The target is a rubrerythrin diiron-binding domain-containing protein from Trichlorobacter lovleyi, possibly a single domain of the full protein. Its site is a mostly helical face, with a hydrophobic middle bordered by charged and polar side chains and a short loop at one end.

Target sequence: MKELLNTCAKIERAVSDLYFQFGQLYAEAPQLSELWQKTAREELNHEQQFLMASRLYSSQLTPDASVSVERLHKILDAVRGVHDKVLQAPPSPEQALKLSISLEEQLVETHLKAVLCFDDHSINRLFKAMMAADHEHVAALQKYLATGEITEPA

Starting design, a 94-residue minibinder: RRRRRRRRISREDREQLALARFFLNAATYYGGDDSEEFEKLFRKFLKLLRKKEEAEDRGGSRRERRRLRRKIVRLFNKLLRMFKKILDKSRRRQ

The binder lays helix 1 along this face, with helix 3 alongside. Every structure and outcome here reflects a computed view of the interface, not a laboratory measurement. Each variant is compared with the parent, meaning the best design so far, and all replacements are in the binder.

F83Y is expected to weaken binding. On helix 3, F83 rests against the target's A78 and V82. Tyrosine keeps that contact and adds a hydrogen bond to the A78 backbone, which may not repay the cost of taking a hydroxyl out of water and into a hydrophobic patch. F83 stays.

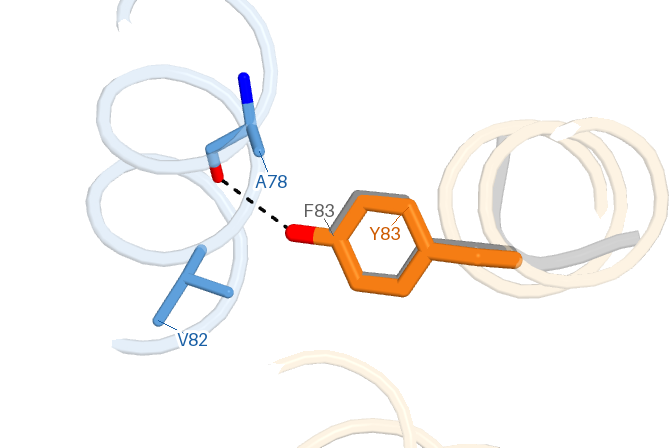
F83Y beside the target's A78 and V82, with the old side chain in gray, the new one in orange and target residues in blue. Here and below, any dashes link polar atoms that lie close in one sampled model; the description keeps to bonds found in a majority of the models.

The predicted affinity of R91L comes out behind the parent's. This loop arginine only grazes the target's Q88, whereas leucine settles against the target's D84, a poor chemical partner for it. Helix 1 also rearranges its contacts, gaining some while binder F22 loses target V82 and binder Y30 loses its hydrogen bond to the target's A89 backbone. The replacement is dropped.

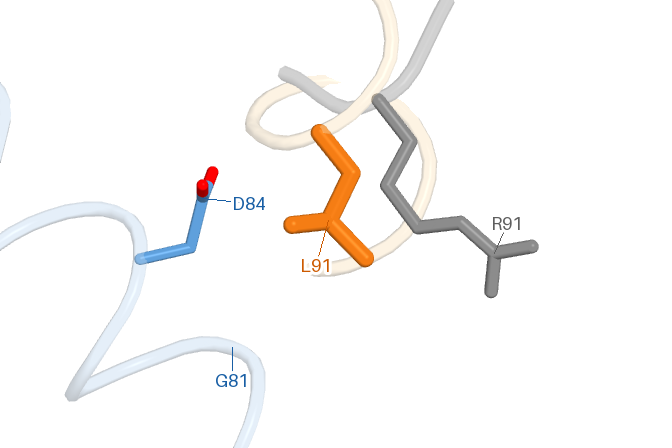
R91L near the target's G81 and D84, with the old binder laid onto the new pose.

R11P is probably much tighter than the parent. Near the start of helix 1, arginine forms a salt bridge with the target's D64 and touches L116; proline keeps only L116. Nearby, binder E12 gains a salt bridge to target K113 and binder E15 a hydrogen bond to target T110, although some contacts farther along the helix lapse. Proline suits a helix's first turn and may seat these acids better, while removing a positive charge from beside them. R11P becomes the parent.

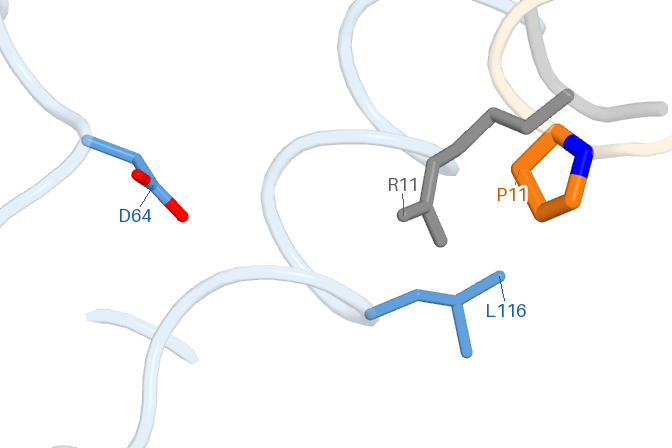
R11P with the target's D64 and L116.

Y30W behaves in the prediction much like the parent. Y30 lies against the target's K85 and A89 and hydrogen bonds to the A89 backbone. Tryptophan preserves that bond and the K85 contact, and spreads over V82, V86, P91 and L99. Meanwhile binder N25 trades its hydrogen bonding with target Q95 for S102. The larger ring fits without a net benefit, so Y30 remains.

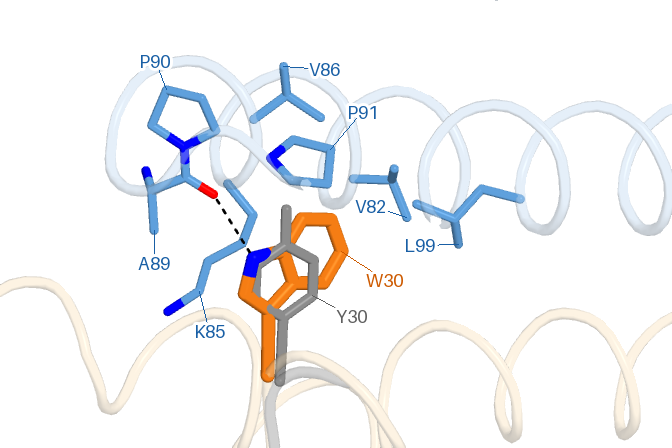
Y30W among the target's V82, K85, V86, A89, P91 and L99.

With A18V, modelled binding worsens. Alanine on helix 1 sits against the target's Q106 and E109, and valine also reaches E105. However, binder P11 loses target L116, and binder E12 loses its salt bridges to target R71 and K113. The branched side chain plausibly props this end of the helix away from the surface. A18 is kept.

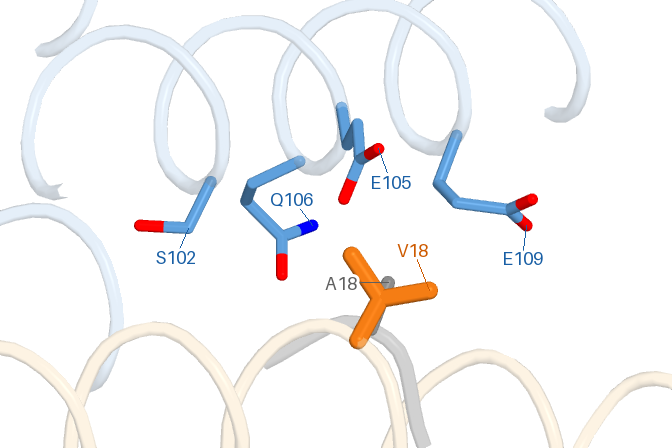
A18V beside the target's S102, E105, Q106 and E109.

P11Y is expected to loosen the complex. Tyrosine touches the target's K113 as well as L116, but binder E15 loses its hold on target T110. Some contacts that lapsed when proline arrived return. That partial reversal suggests proline matters for how it positions the helix more than for the surface it covers, and it stays.

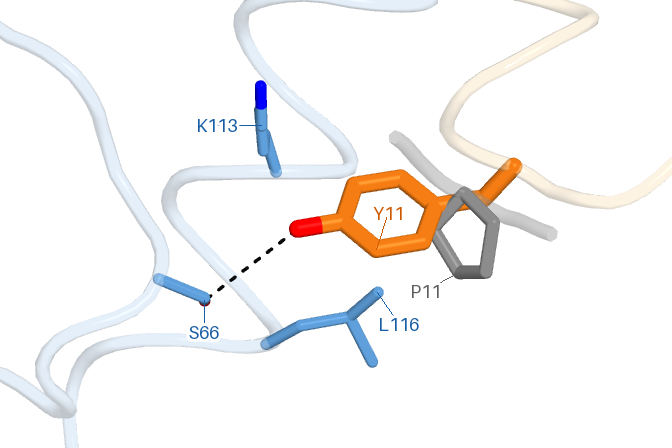
P11Y with the target's S66, K113 and L116.

In predicted affinity, R14F+F83I+S90N falls far behind the parent. Phenylalanine at 14 still touches the target's E109 but cannot form arginine's salt bridge. Isoleucine at 83 loses the target's A78 and V82, and asparagine at 90 gives up a marginal loop contact. Binder E12 also loses its salt bridges. Both helices suffer, so no single replacement can be blamed, and none is kept.

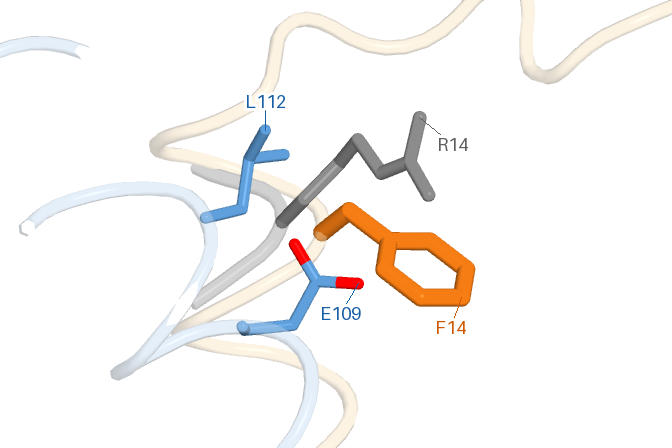
R14F, one of this variant's replacements, beside the target's E109 and L112.

A26V is probably indistinguishable from the parent in binding. Alanine on helix 1 only just reaches the target's V82 and L99, and valine makes fuller contact with both. The chemistry matches, yet no advantage appears, and the contacts do not show why. The parent is unchanged.

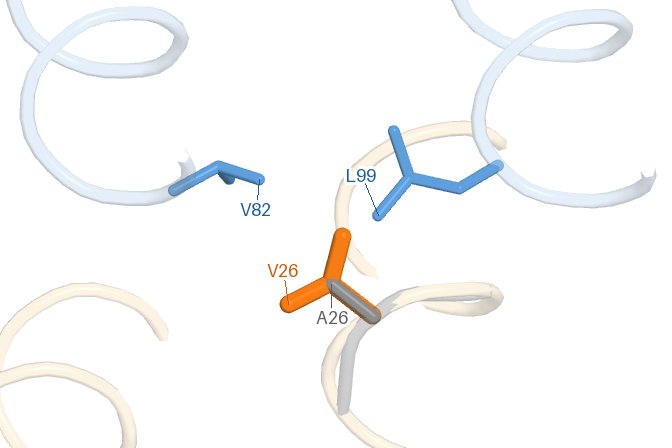
A26V facing the target's V82 and L99.

R14K+F22M+F83R is modelled as a severely compromised binder. It cannot be placed reliably on the target, so its contacts are unknown. In the parent, R14 pairs with target E109, F22 covers target A78, V82, S102 and L103, and F83 shares A78 and V82. Removing both rings and bringing a charge to that patch is a plausible cause, though the replacements are not separated. All are discarded.

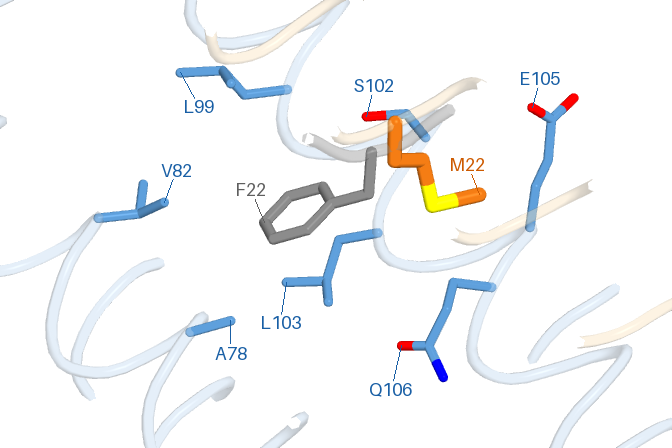
F22M laid onto the earlier design's pose, near the target's A78, V82, L99, S102 and L103.

With E12D+N25M+L80F, predicted binding improves. The shorter aspartate at 12 keeps the salt bridges to the target's R71 and K113 and also nestles against K113. Methionine at 25 gives up hydrogen bonding to target Q95 and lies across K98, L99 and S102, where leucine and the lysine's aliphatic stem suit a nonpolar partner. On helix 3, phenylalanine at 80 extends the contact with target K74 to D77. Any of these could contribute, and all carry forward as the new parent.

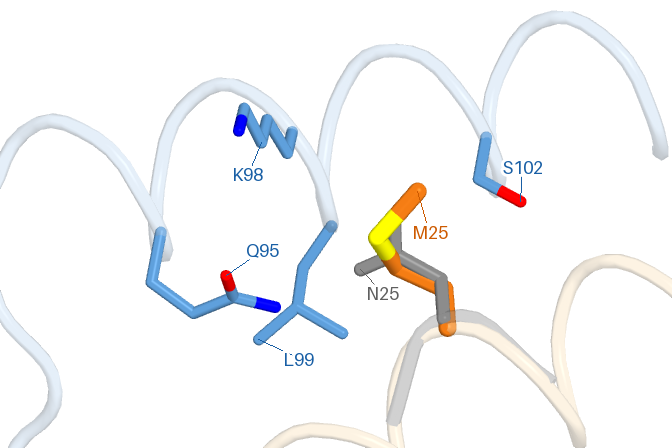
N25M, one of this variant's replacements, with the target's Q95, K98, L99 and S102.

Y29I is expected to leave binding about unchanged. Tyrosine reaches from helix 1 to the target's loop, touching P91 and hydrogen bonding to the S92 backbone, and also contacts Q95. Isoleucine leaves the loop, keeps Q95 and picks up L99. The new hydrophobic contact may offset the loss. Y29 is retained.

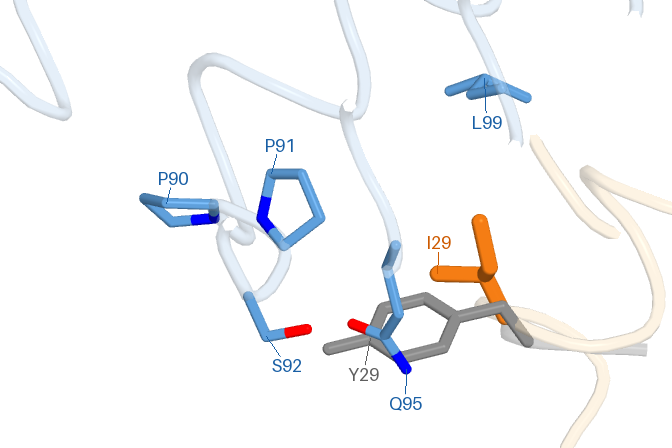
Y29I with the target's P91, S92, Q95 and L99.

The computed affinity of E15Q+L19D+R91G trails the parent's. Glutamine at 15 keeps a hydrogen bond to the target's T110 but loses the salt bridges to R71 and K113. Aspartate at 19 hydrogen bonds to target Q106, yet puts a charge against I75 where leucine offered a hydrophobic match. Glycine at 91 removes only a faint contact. The helix replacements are the likelier causes, and the parent stands.

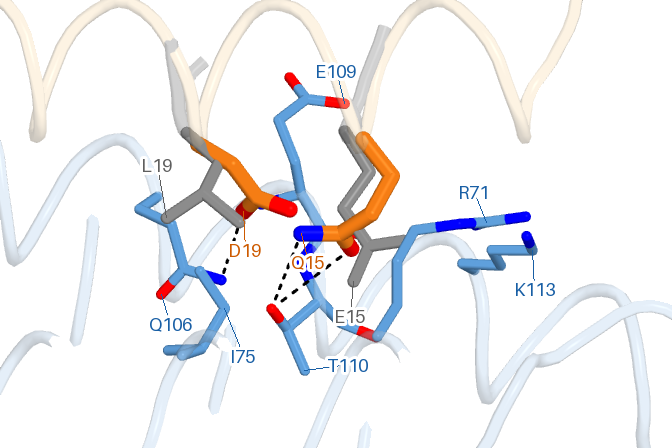
E15Q+L19D among the target's R71, I75, Q106, T110 and K113.

R14K+E15K+F80Q is probably looser than the parent. Lysine at 14 scarcely reaches the target's E109, so that salt bridge goes. Lysine at 15 hydrogen bonds to the E109 backbone but sets a positive charge beside target R71 and K113, and binder D12 loses K113 too. Glutamine at 80 keeps target K74 but not D77. Disrupted charge pairing is a reasonable explanation, though it is not isolated. None is adopted.

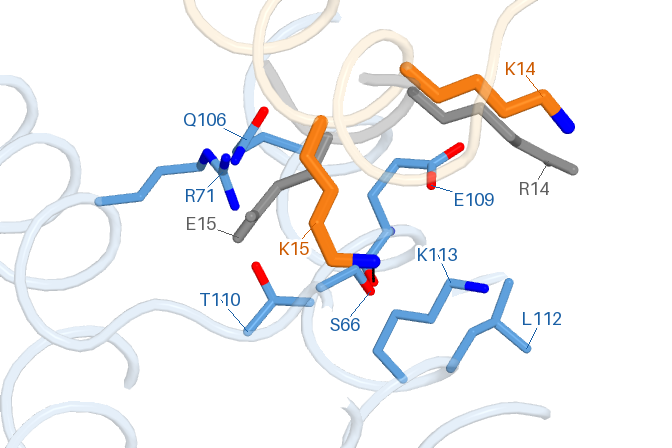
R14K+E15K with the target's R71, E109, T110 and K113.

K84M behaves in the model as the parent's equivalent. On helix 3, a salt bridge to the target's D77 becomes a simple contact with the same residue. The ion pair seems to add little, perhaps because water competes for it. K84 stays.

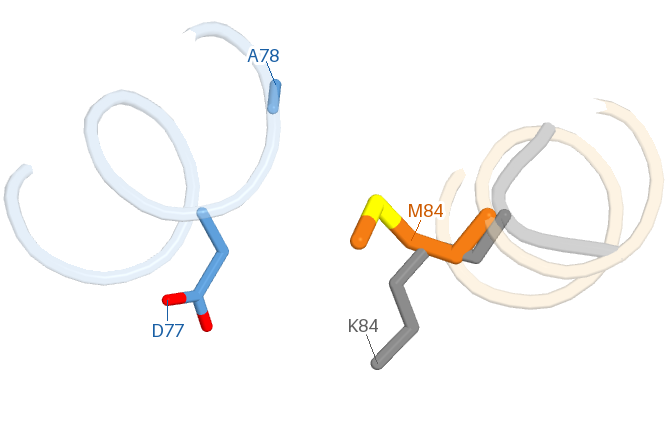
K84M beside the target's D77 and A78.

With M25L+Y29I+K84M, predicted binding holds. Leucine at 25 keeps the target's K98 and L99 but loses S102. Isoleucine at 29 again exchanges the target's loop for L99, and methionine at 84 again touches D77. Since those latter replacements are each neutral alone, position 25 appears to accept leucine as well as methionine. The parent is kept.

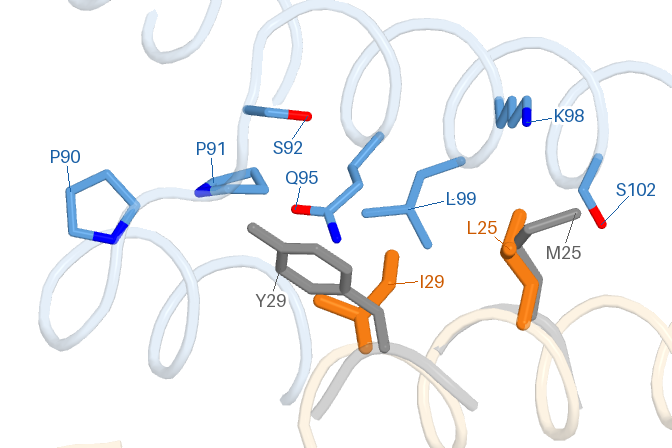
M25L+Y29I with the target's P91, S92, Q95, K98, L99 and S102.

P11A+E15D+F22Y is expected to weaken binding. Alanine at 11 keeps the target's K113 but loses L116. Aspartate at 15 preserves the salt bridges and hydrogen bonding to target T110, but no longer lies against R71 or E109. Tyrosine at 22 keeps phenylalanine's contacts and adds target A78, with no hydrogen bond evident for its hydroxyl. Lost proline rigidity, a shorter acid or a buried hydroxyl could each be responsible. The variant is set aside.

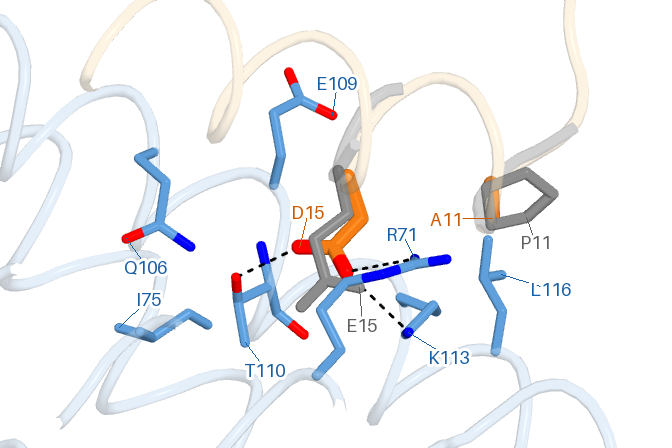
P11A+E15D with the target's R71, E109, T110, K113 and L116.

The predicted affinity of M25L+Y29I+R91A comes out about even. Leucine at 25 and isoleucine at 29 again meet at the target's L99, while alanine at 91 gives up a glancing contact with target Q88. The loop arginine looks dispensable here, but nothing is gained and the parent remains.

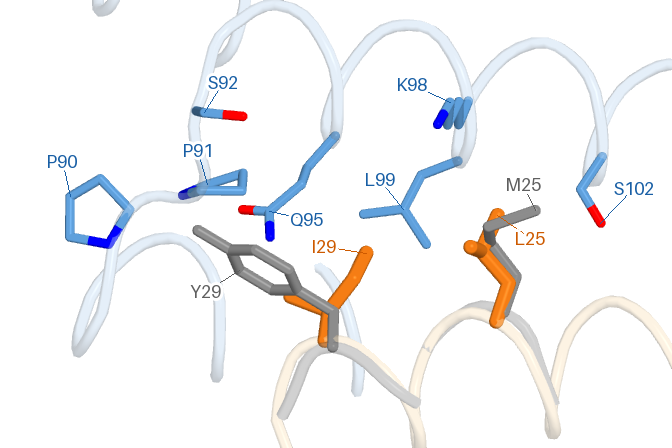
M25L+Y29I near the target's P91, Q95, K98, L99 and S102.

The best design overall is R11P+E12D+N25M+L80F, which has a confidently modelled interface and is predicted to bind far better than the start.

Final sequence: RRRRRRRRISPDDREQLALARFFLMAATYYGGDDSEEFEKLFRKFLKLLRKKEEAEDRGGSRRERRRLRRKIVRLFNKLFRMFKKILDKSRRRQ

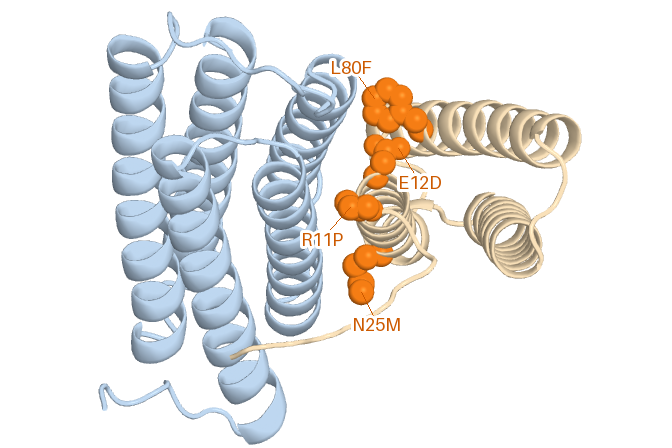
The whole final complex, with the target in pale blue, the binder in pale orange and side chains that differ from the start as orange spheres.

The predictions favor a binder whose first helix begins with proline at 11, against the target's K113 and L116; this is the only replacement shown to help on its own. Acids at binder positions 12 and 15 should face target R71 and K113, with arginine at 14 reaching target E109, although the evidence for these pairings comes from combined replacements. Position 18 is best kept small.

In the middle, the favored designs cover the target's I75, A78, V82 and L103 with binder L19, F22 and F83. They place methionine or leucine at 25 over target K98 and L99, phenylalanine at 80 over target K74 and D77, and an aromatic at 30 that hydrogen bonds to the target's A89 backbone. Binder positions 26, 29 and 84 tolerate the hydrophobic replacements tried, without benefit.

The models argue against tyrosine at 11 or 83, valine at 18 and leucine at 91. Less directly, they discourage removing the central rings, putting charges on the hydrophobic patch, and neutralizing or reversing the acid at 15. Added contacts alone do not improve predicted binding, especially when they cost the polar contacts at the start of helix 1.